Designing a minibinder against a Lactococcus plasmid stabilization protein

The starting design is a 67-residue minibinder that lays two helices against a plasmid stabilization protein from Lactococcus. Every structure here is predicted, and every binding outcome is inferred from those structures rather than measured.

Target sequence: MRGTDLEYRIEYDPSVLDKISDIRDYISNVLLNPTTADKRVKNIFDDIEKIKYMPEGYPSADEKIGKRLSQKFDTRFTLIVSKKYMVFFFIDNQRIVVSHLLPTSTNYFDLFI

Starting binder: NPPMKLSKEQIENLRFLYNFLQAILEQAESQDGDDDEDDEELIRDLKSQIAVLEKILKEAEKQEEEQ

On the binder's first helix, F16, L17, F20, L21 and I24 cover a largely hydrophobic surface that includes target I65, M86, F88, Y108 and F112. In the following loop, binder Q31 hydrogen-bonds to a target strand at T78 and L79. The second helix brings binder D38 and D39 to target K84 and K83, and gathers V52, L53 and I56 around target F109. Each mutant is made from the working design, meaning the best so far, and compared with it.

1. Do L14V, F20M, L21V and L42Y weaken or strengthen the binder's grip? They are predicted to weaken it greatly. Beforehand, L14 touches target F109 and I113, F20 sits among target I65, M86, F88 and Y108, L21 leans on target Y108, and L42 meets target T104. The mutant cannot be placed reliably, so there are no new contacts to show which change does the harm. The starting design stays.

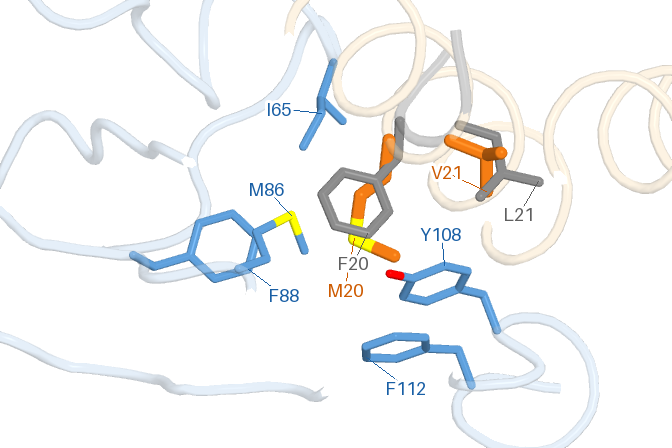
Binder changes F20M and L21V, with old side chains gray and new ones orange, beside target I65, M86, F88 and Y108 in blue. The close-ups each come from a single predicted structure, whose polar contacts are dashed; only those that persist from model to model count as bonds in the text.

2. Were the binder to carry F16V, L21F, Q27F and Q31L, how would it fare? Likely far worse than the working design, with no trustworthy predicted pose. Leucine cannot make the side-chain hydrogen bonds that Q31 offers target T78 and L79, which is a plausible cost. However, the other changes alter residues resting on target I65, Y108 and F77, so the cause is unresolved. None is kept.

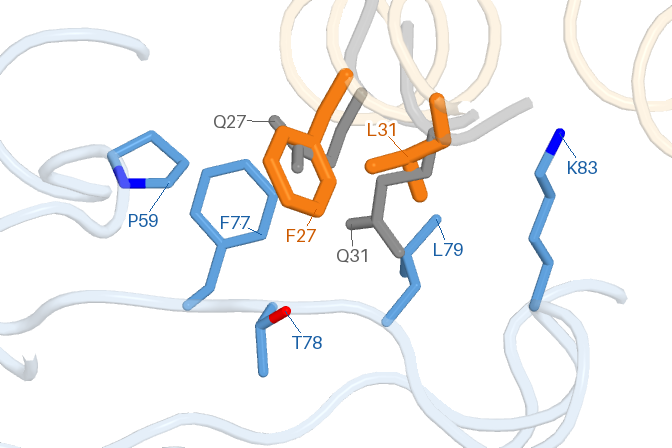
Binder changes Q27F and Q31L near target F77, T78, L79 and K83.

3. Should E26Q, Q27Y, D32E and L46M go into the next round? No; in the model they seem to undermine binding. Y27 keeps the packing on target F77 and L79, reaches target P59 and hydrogen-bonds to target T78. Yet Q31 loses its hydrogen bonds to that strand, N19 loses its bond to the target I65 backbone, and neutral Q26 gives up the salt bridge to target K64. E32 and M46 offer little contact. The polar losses may outweigh the new packing, and the mutant is dropped.

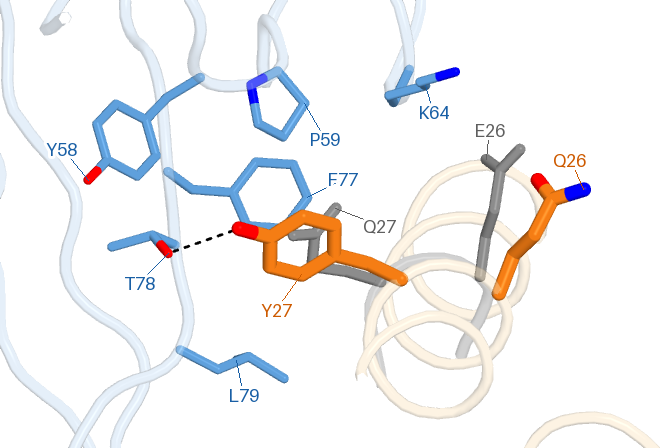
Binder changes Q27Y and E26Q near target P59, K64, F77, T78 and L79.

4. What is the effect of A28V, V52K and L53V on predicted binding? Positive. V28 preserves the backbone hydrogen bond to target K83, and its extra methyl groups reach target L79. K52 and V53 both stay on target F109; lysine, despite its charge, has a hydrocarbon stem that can lie against a ring. Binder F16 adds target L69 and F112, while F20 exchanges target F88 for L102. The added packing at position 28 may help, though it is not tested alone. All three changes enter the working design.

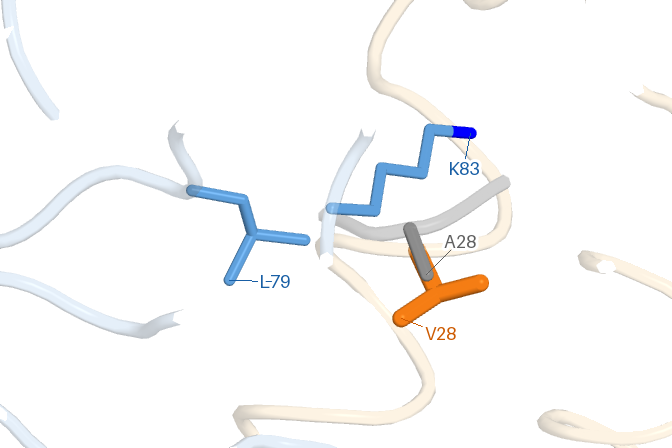
Binder change A28V beside target L79 and K83.

5. Is binding enhanced by F16I, V28Q and V53L? No, it is predicted to be sharply diminished, and the binder finds no dependable placement. The changes remove the ring lying against target I65, K67, L69 and F112, put a polar amide where valine meets target L79, and restore the original leucine at position 53. Their effects cannot be separated, and all are discarded.

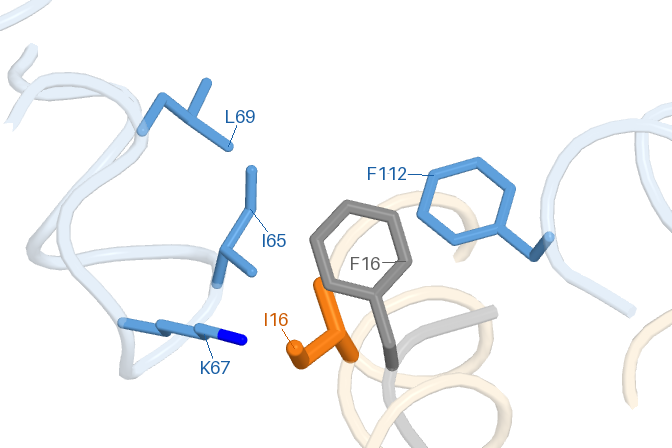
Binder change F16I beside target I65, K67, L69 and F112.

6. Would I24F, Q27A and E40R disrupt binding? Yes, modelled binding is badly disrupted. Where I24 touches only target M86, F24 also reaches target L79, T104 and Y108. A27 lets go of target F77, and position 40 stays off the interface. Binder Q31 loses its bond to the target L79 backbone, and L42 leaves target S105. Perhaps the rigid ring wins its contacts by displacing its neighbours. The working design stands.

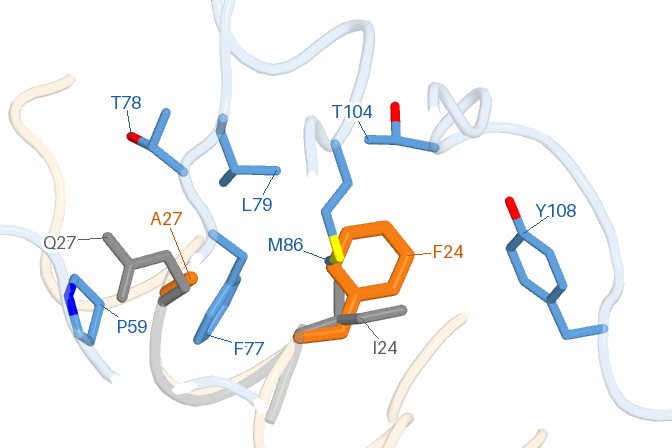
Binder changes I24F and Q27A among target F77, L79, M86, T104 and Y108.

7. Do F20Y, L21T and I56L loosen or tighten the grip? They loosen it considerably, by prediction. F20 lies against target M86, L102 and Y108, whereas Y20 meets only target I65 and Y108. The smaller, polar T21 no longer holds target Y108, while L56 remains on target F109. Bringing hydroxyl groups into a hydrophobic patch is a likely cost, since burying them calls for hydrogen-bond partners. Nothing carries forward.

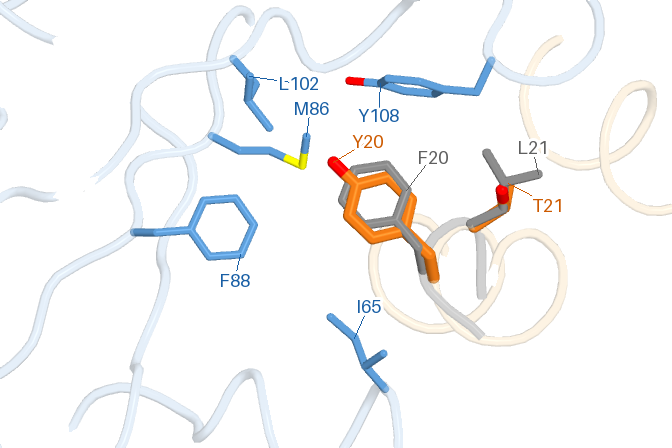
Binder changes F20Y and L21T near target I65, M86, L102 and Y108.

8. With L21V, D32E, L42A and K52E, how would the binder compare with the working design? It is expected to bind worse. L42 rests on target T104 and S105, but alanine only grazes T104. V21 and E52 keep their partners, target Y108 and F109, and E32 remains marginal. Binder F20 also trades target M86 and L102 for F88. Thinner packing may explain the decline, and the changes are set aside.

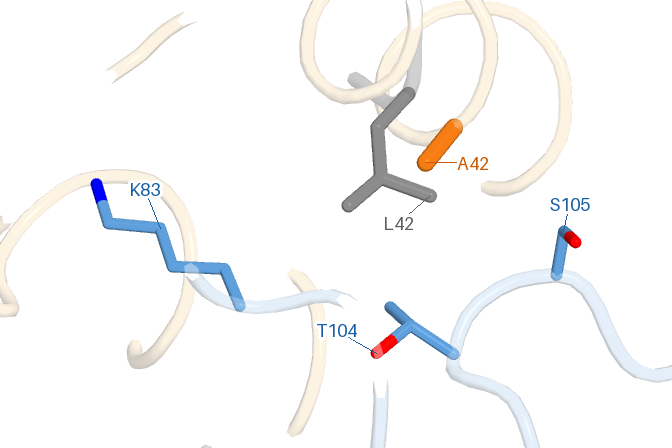
Binder change L42A beside target K83, T104 and S105.

9. Do L14I, D32Y and D39Q belong in the next round? They are optional; predicted binding seems unaffected. I14 loses touch with target I113, Y32 merely brushes target K83, and Q39 replaces the salt bridge to that lysine with a hydrogen bond. This suggests that neither the packing at position 14 nor the charge at 39 is essential. The working design is left as it is.

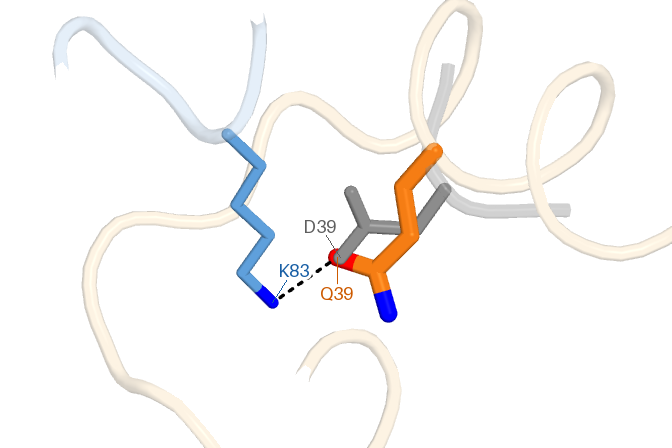
Binder change D39Q beside target K83.

10. What effect do I24F, V28A and K55E have on computed binding? Negative. F24 again spreads across target L79, M86, T104 and Y108, and binder L42 again leaves target S105. A28 keeps its backbone bond to target K83 but no longer reaches target L79, while position 55 makes no lasting contact. Either the bulky ring or the missing valine could be responsible, and the mutant is rejected.

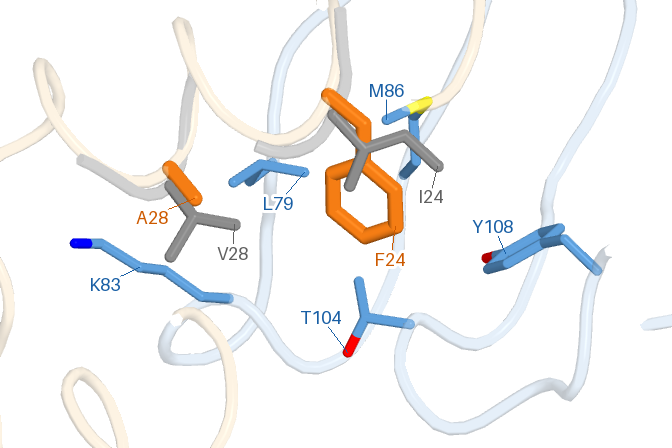
Binder changes I24F and V28A among target L79, K83, M86, T104 and Y108.

11. Does the mutant with Q31V, L42N and I56V bind better? No, its predicted binding is greatly diminished, and no reliable pose emerges. V31 lacks the amide that bonds to target T78 and L79, N42 replaces a leucine lying on target T104 and S105, and V56 shortens a side chain that meets target F109. Any of these could matter, and none is retained.

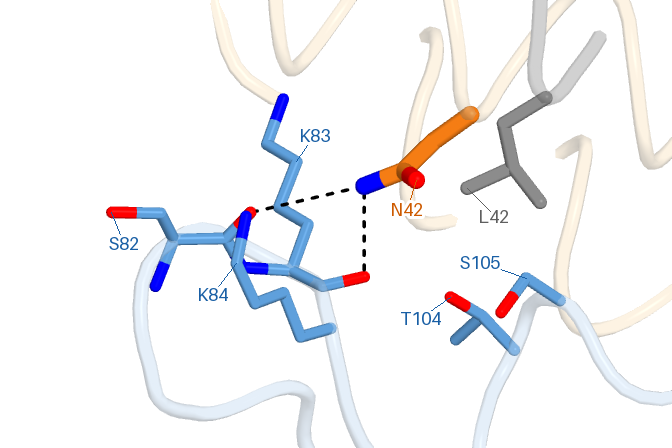
Binder change L42N near target K83, T104 and S105.

12. Would L14A, I24M, Q27A and K62R disrupt binding? No, they are predicted to enhance it. M24 keeps target M86 and adds T104. A14 barely reaches target I113, A27 keeps target L79 but gives up F77, and R62 has no steady partner. Elsewhere, binder L17, F20 and A23 gain target I113, F88 and F77, respectively. Since Q27A also appears in mutant 6, one reading is that flexible methionine fits at position 24 where phenylalanine does not, although the accompanying changes differ. All four join the working design.

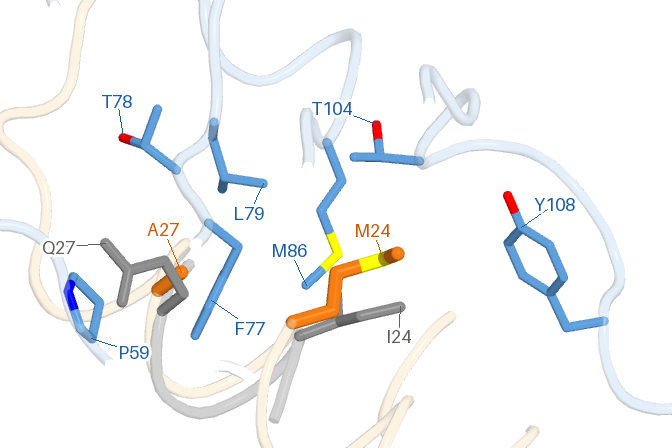
Binder changes I24M and Q27A among target F77, L79, M86 and T104.

13. Do N13R, F16L and E40Q weaken or strengthen the grip? They strengthen it in the model. N13 only skims target F112, whereas the longer arginine hydrogen-bonds to that residue's backbone. L16 holds target I65 and K67 while releasing L69 and F112, and binder F20 gains target I65. Q40 stays clear of the target. The new hydrogen bond and the repacking may both contribute, and all three changes are carried forward.

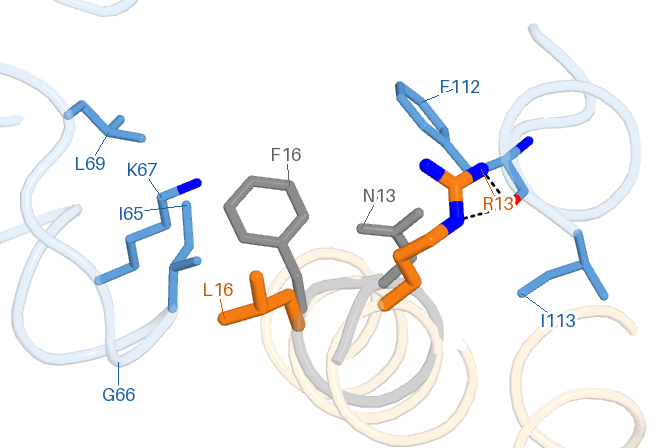
Binder changes F16L and N13R near target I65, K67, L69 and F112.

14. Were the binder to carry F20L, S30T and E61A, how would it fare? Its predicted binding is likely on par with the working design. L20 retains target M86 and L102 but gives up I65, F88 and Y108, and positions 30 and 61 make no stable contact. An aromatic ring therefore seems dispensable at position 20 in this setting. The working design keeps F20 and takes none of these changes.

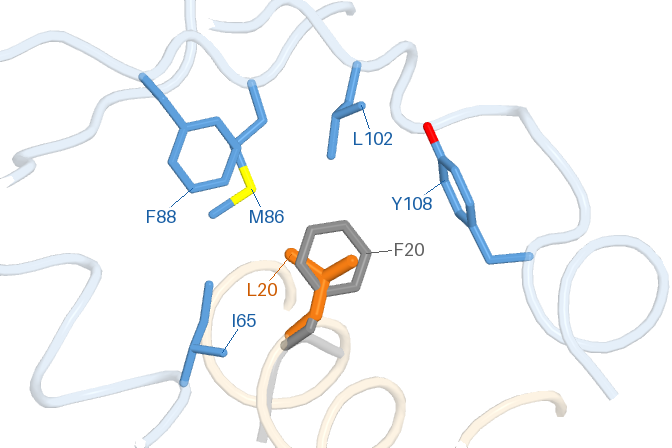
Binder change F20L among target I65, M86, F88, L102 and Y108.

15. Should V28Q, D32L, D38Q and K52F go forward? No; they seem to undermine modelled binding severely. Q28 adds a hydrogen bond to the target K83 backbone and Q38 bonds to target K84, while L32 stays peripheral and F52 remains on target F109. Against that, binder Q31 loses its bond to the target L79 backbone, D39 stops packing against target K83, and L17 leaves target I113. The new bonds may come at the expense of better-placed contacts.

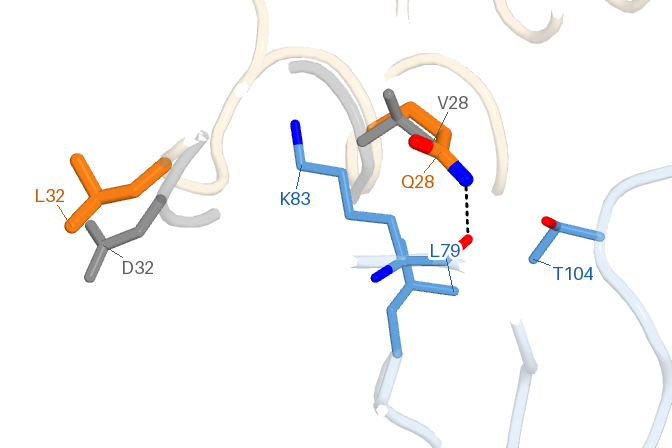
Binder changes V28Q and D32L near target L79, K83 and T104.

16. What is the predicted effect of R13V, N19W and F20Y on binding? Strongly negative. W19 spreads over a broad target patch including A61, D62, I65, K67 and L69, Y20 hydrogen-bonds to target H100, and the whole binder shifts. The bonds from R13 and N19 to the backbone of target F112 and I65 disappear, and position 20 leaves target M86 and Y108. The tryptophan's extensive contact apparently cannot make up for the disturbed fit, and the working design is unchanged.

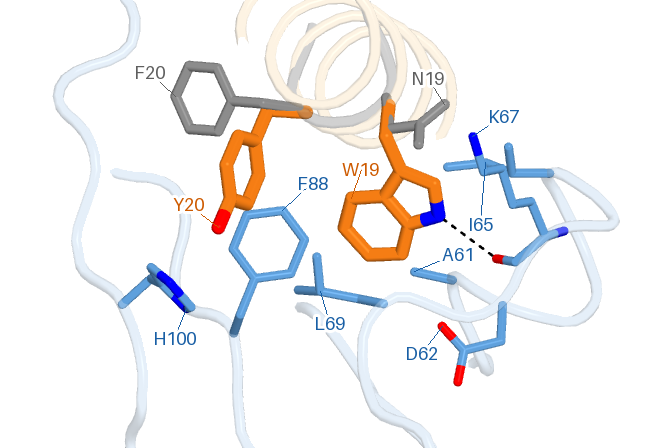
Binder changes N19W and F20Y, with the old binder laid onto the new pose, near target I65, K67, L69, F88 and H100.

17. Is binding enhanced by L17M, D32Q, K52F and I56M? No, it is computed to be much diminished. M17 keeps target Y108 and F112 but swaps I113 for F109, which binder F52 and M56 also touch. Q32 hardly meets the target. Meanwhile, binder Q49 loses its packing on target N107 and F109 and its bond to the F109 backbone. Crowding around that ring may push Q49 aside. These changes are not adopted.

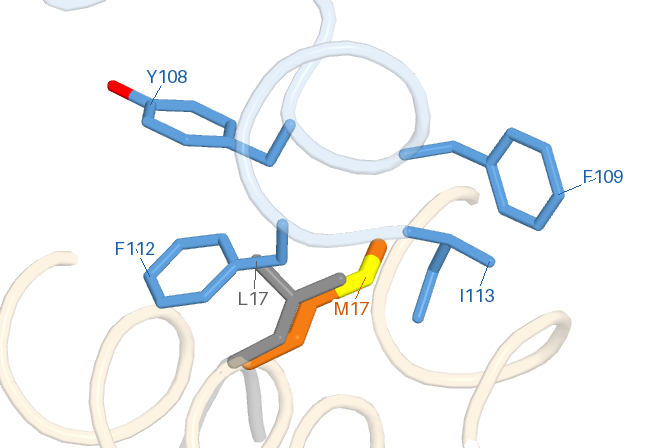
Binder change L17M beside target Y108, F109, F112 and I113.

18. Would F20L, S30T and K58E disrupt binding? No, predicted binding looks undisturbed. As in mutant 14, L20 holds only target M86 and L102, and the other changed residues have no lasting target contact. This supports the inference that leucine can stand in for phenylalanine here, but it brings no gain, so the working design stays.

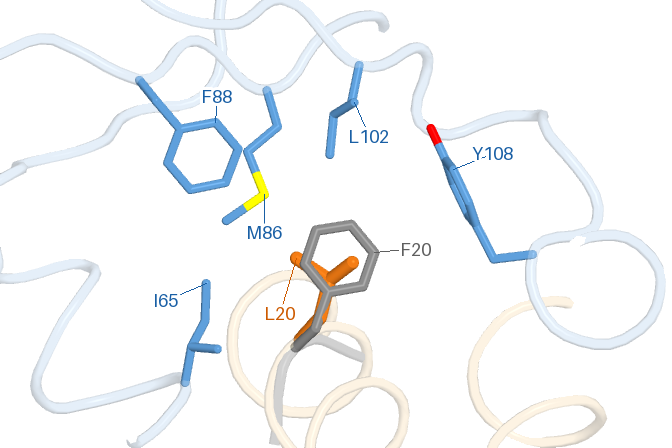
Binder change F20L beside target I65, M86, F88, L102 and Y108.

The best design overall combines mutants 4, 12 and 13, and so carries N13R, L14A, F16L, I24M, Q27A, A28V, E40Q, V52K, L53V and K62R. It is predicted to bind far better than the starting design, with a confidently modelled interface.

Final binder: NPPMKLSKEQIERARLLYNFLQAMLEAVESQDGDDDEDDQELIRDLKSQIAKVEKILKEAERQEEEQ

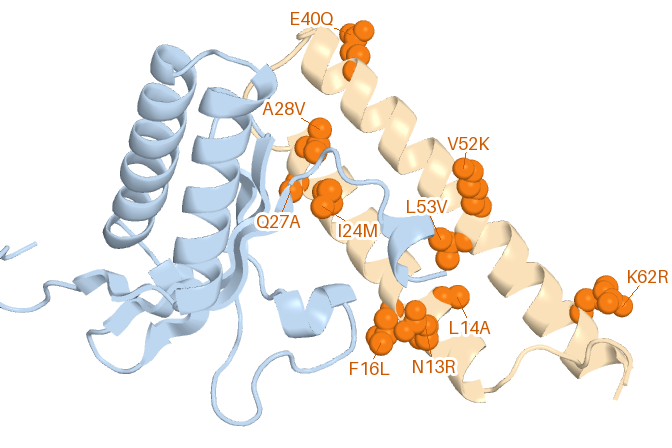
The whole final complex, with the target pale blue, the binder pale orange and the side chains that differ from the start as orange spheres.

Against this target, the predictions favor a hydrophobic first helix with moderately sized side chains. Binder L16, L17, L21 and M24, with phenylalanine or leucine at position 20, cover the surface around target I65, M86, L102, Y108 and F112, while small A27 and V28 sit against target L79. On the second helix, they favor L42 against target T104, and K52, V53 and I56 around target F109. Polar side chains frame this core, largely by bonding to the target's backbone: binder R13 to F112, N19 to I65, Q31 to L79, and Q49 to T106, Y108 and F109. Binder E26 and D39 pair with target K64 and K83, though glutamine seems acceptable at 39.

The predictions disfavor mutants with tyrosine at binder position 20, phenylalanine at 24 or 52, or glutamine at 28, as well as those replacing L21, Q31, L42 or I56. Because these changes always come with others, each warning is an inference. Above all, the predictions favor added contacts that leave the existing hydrogen bonds to the target's backbone intact.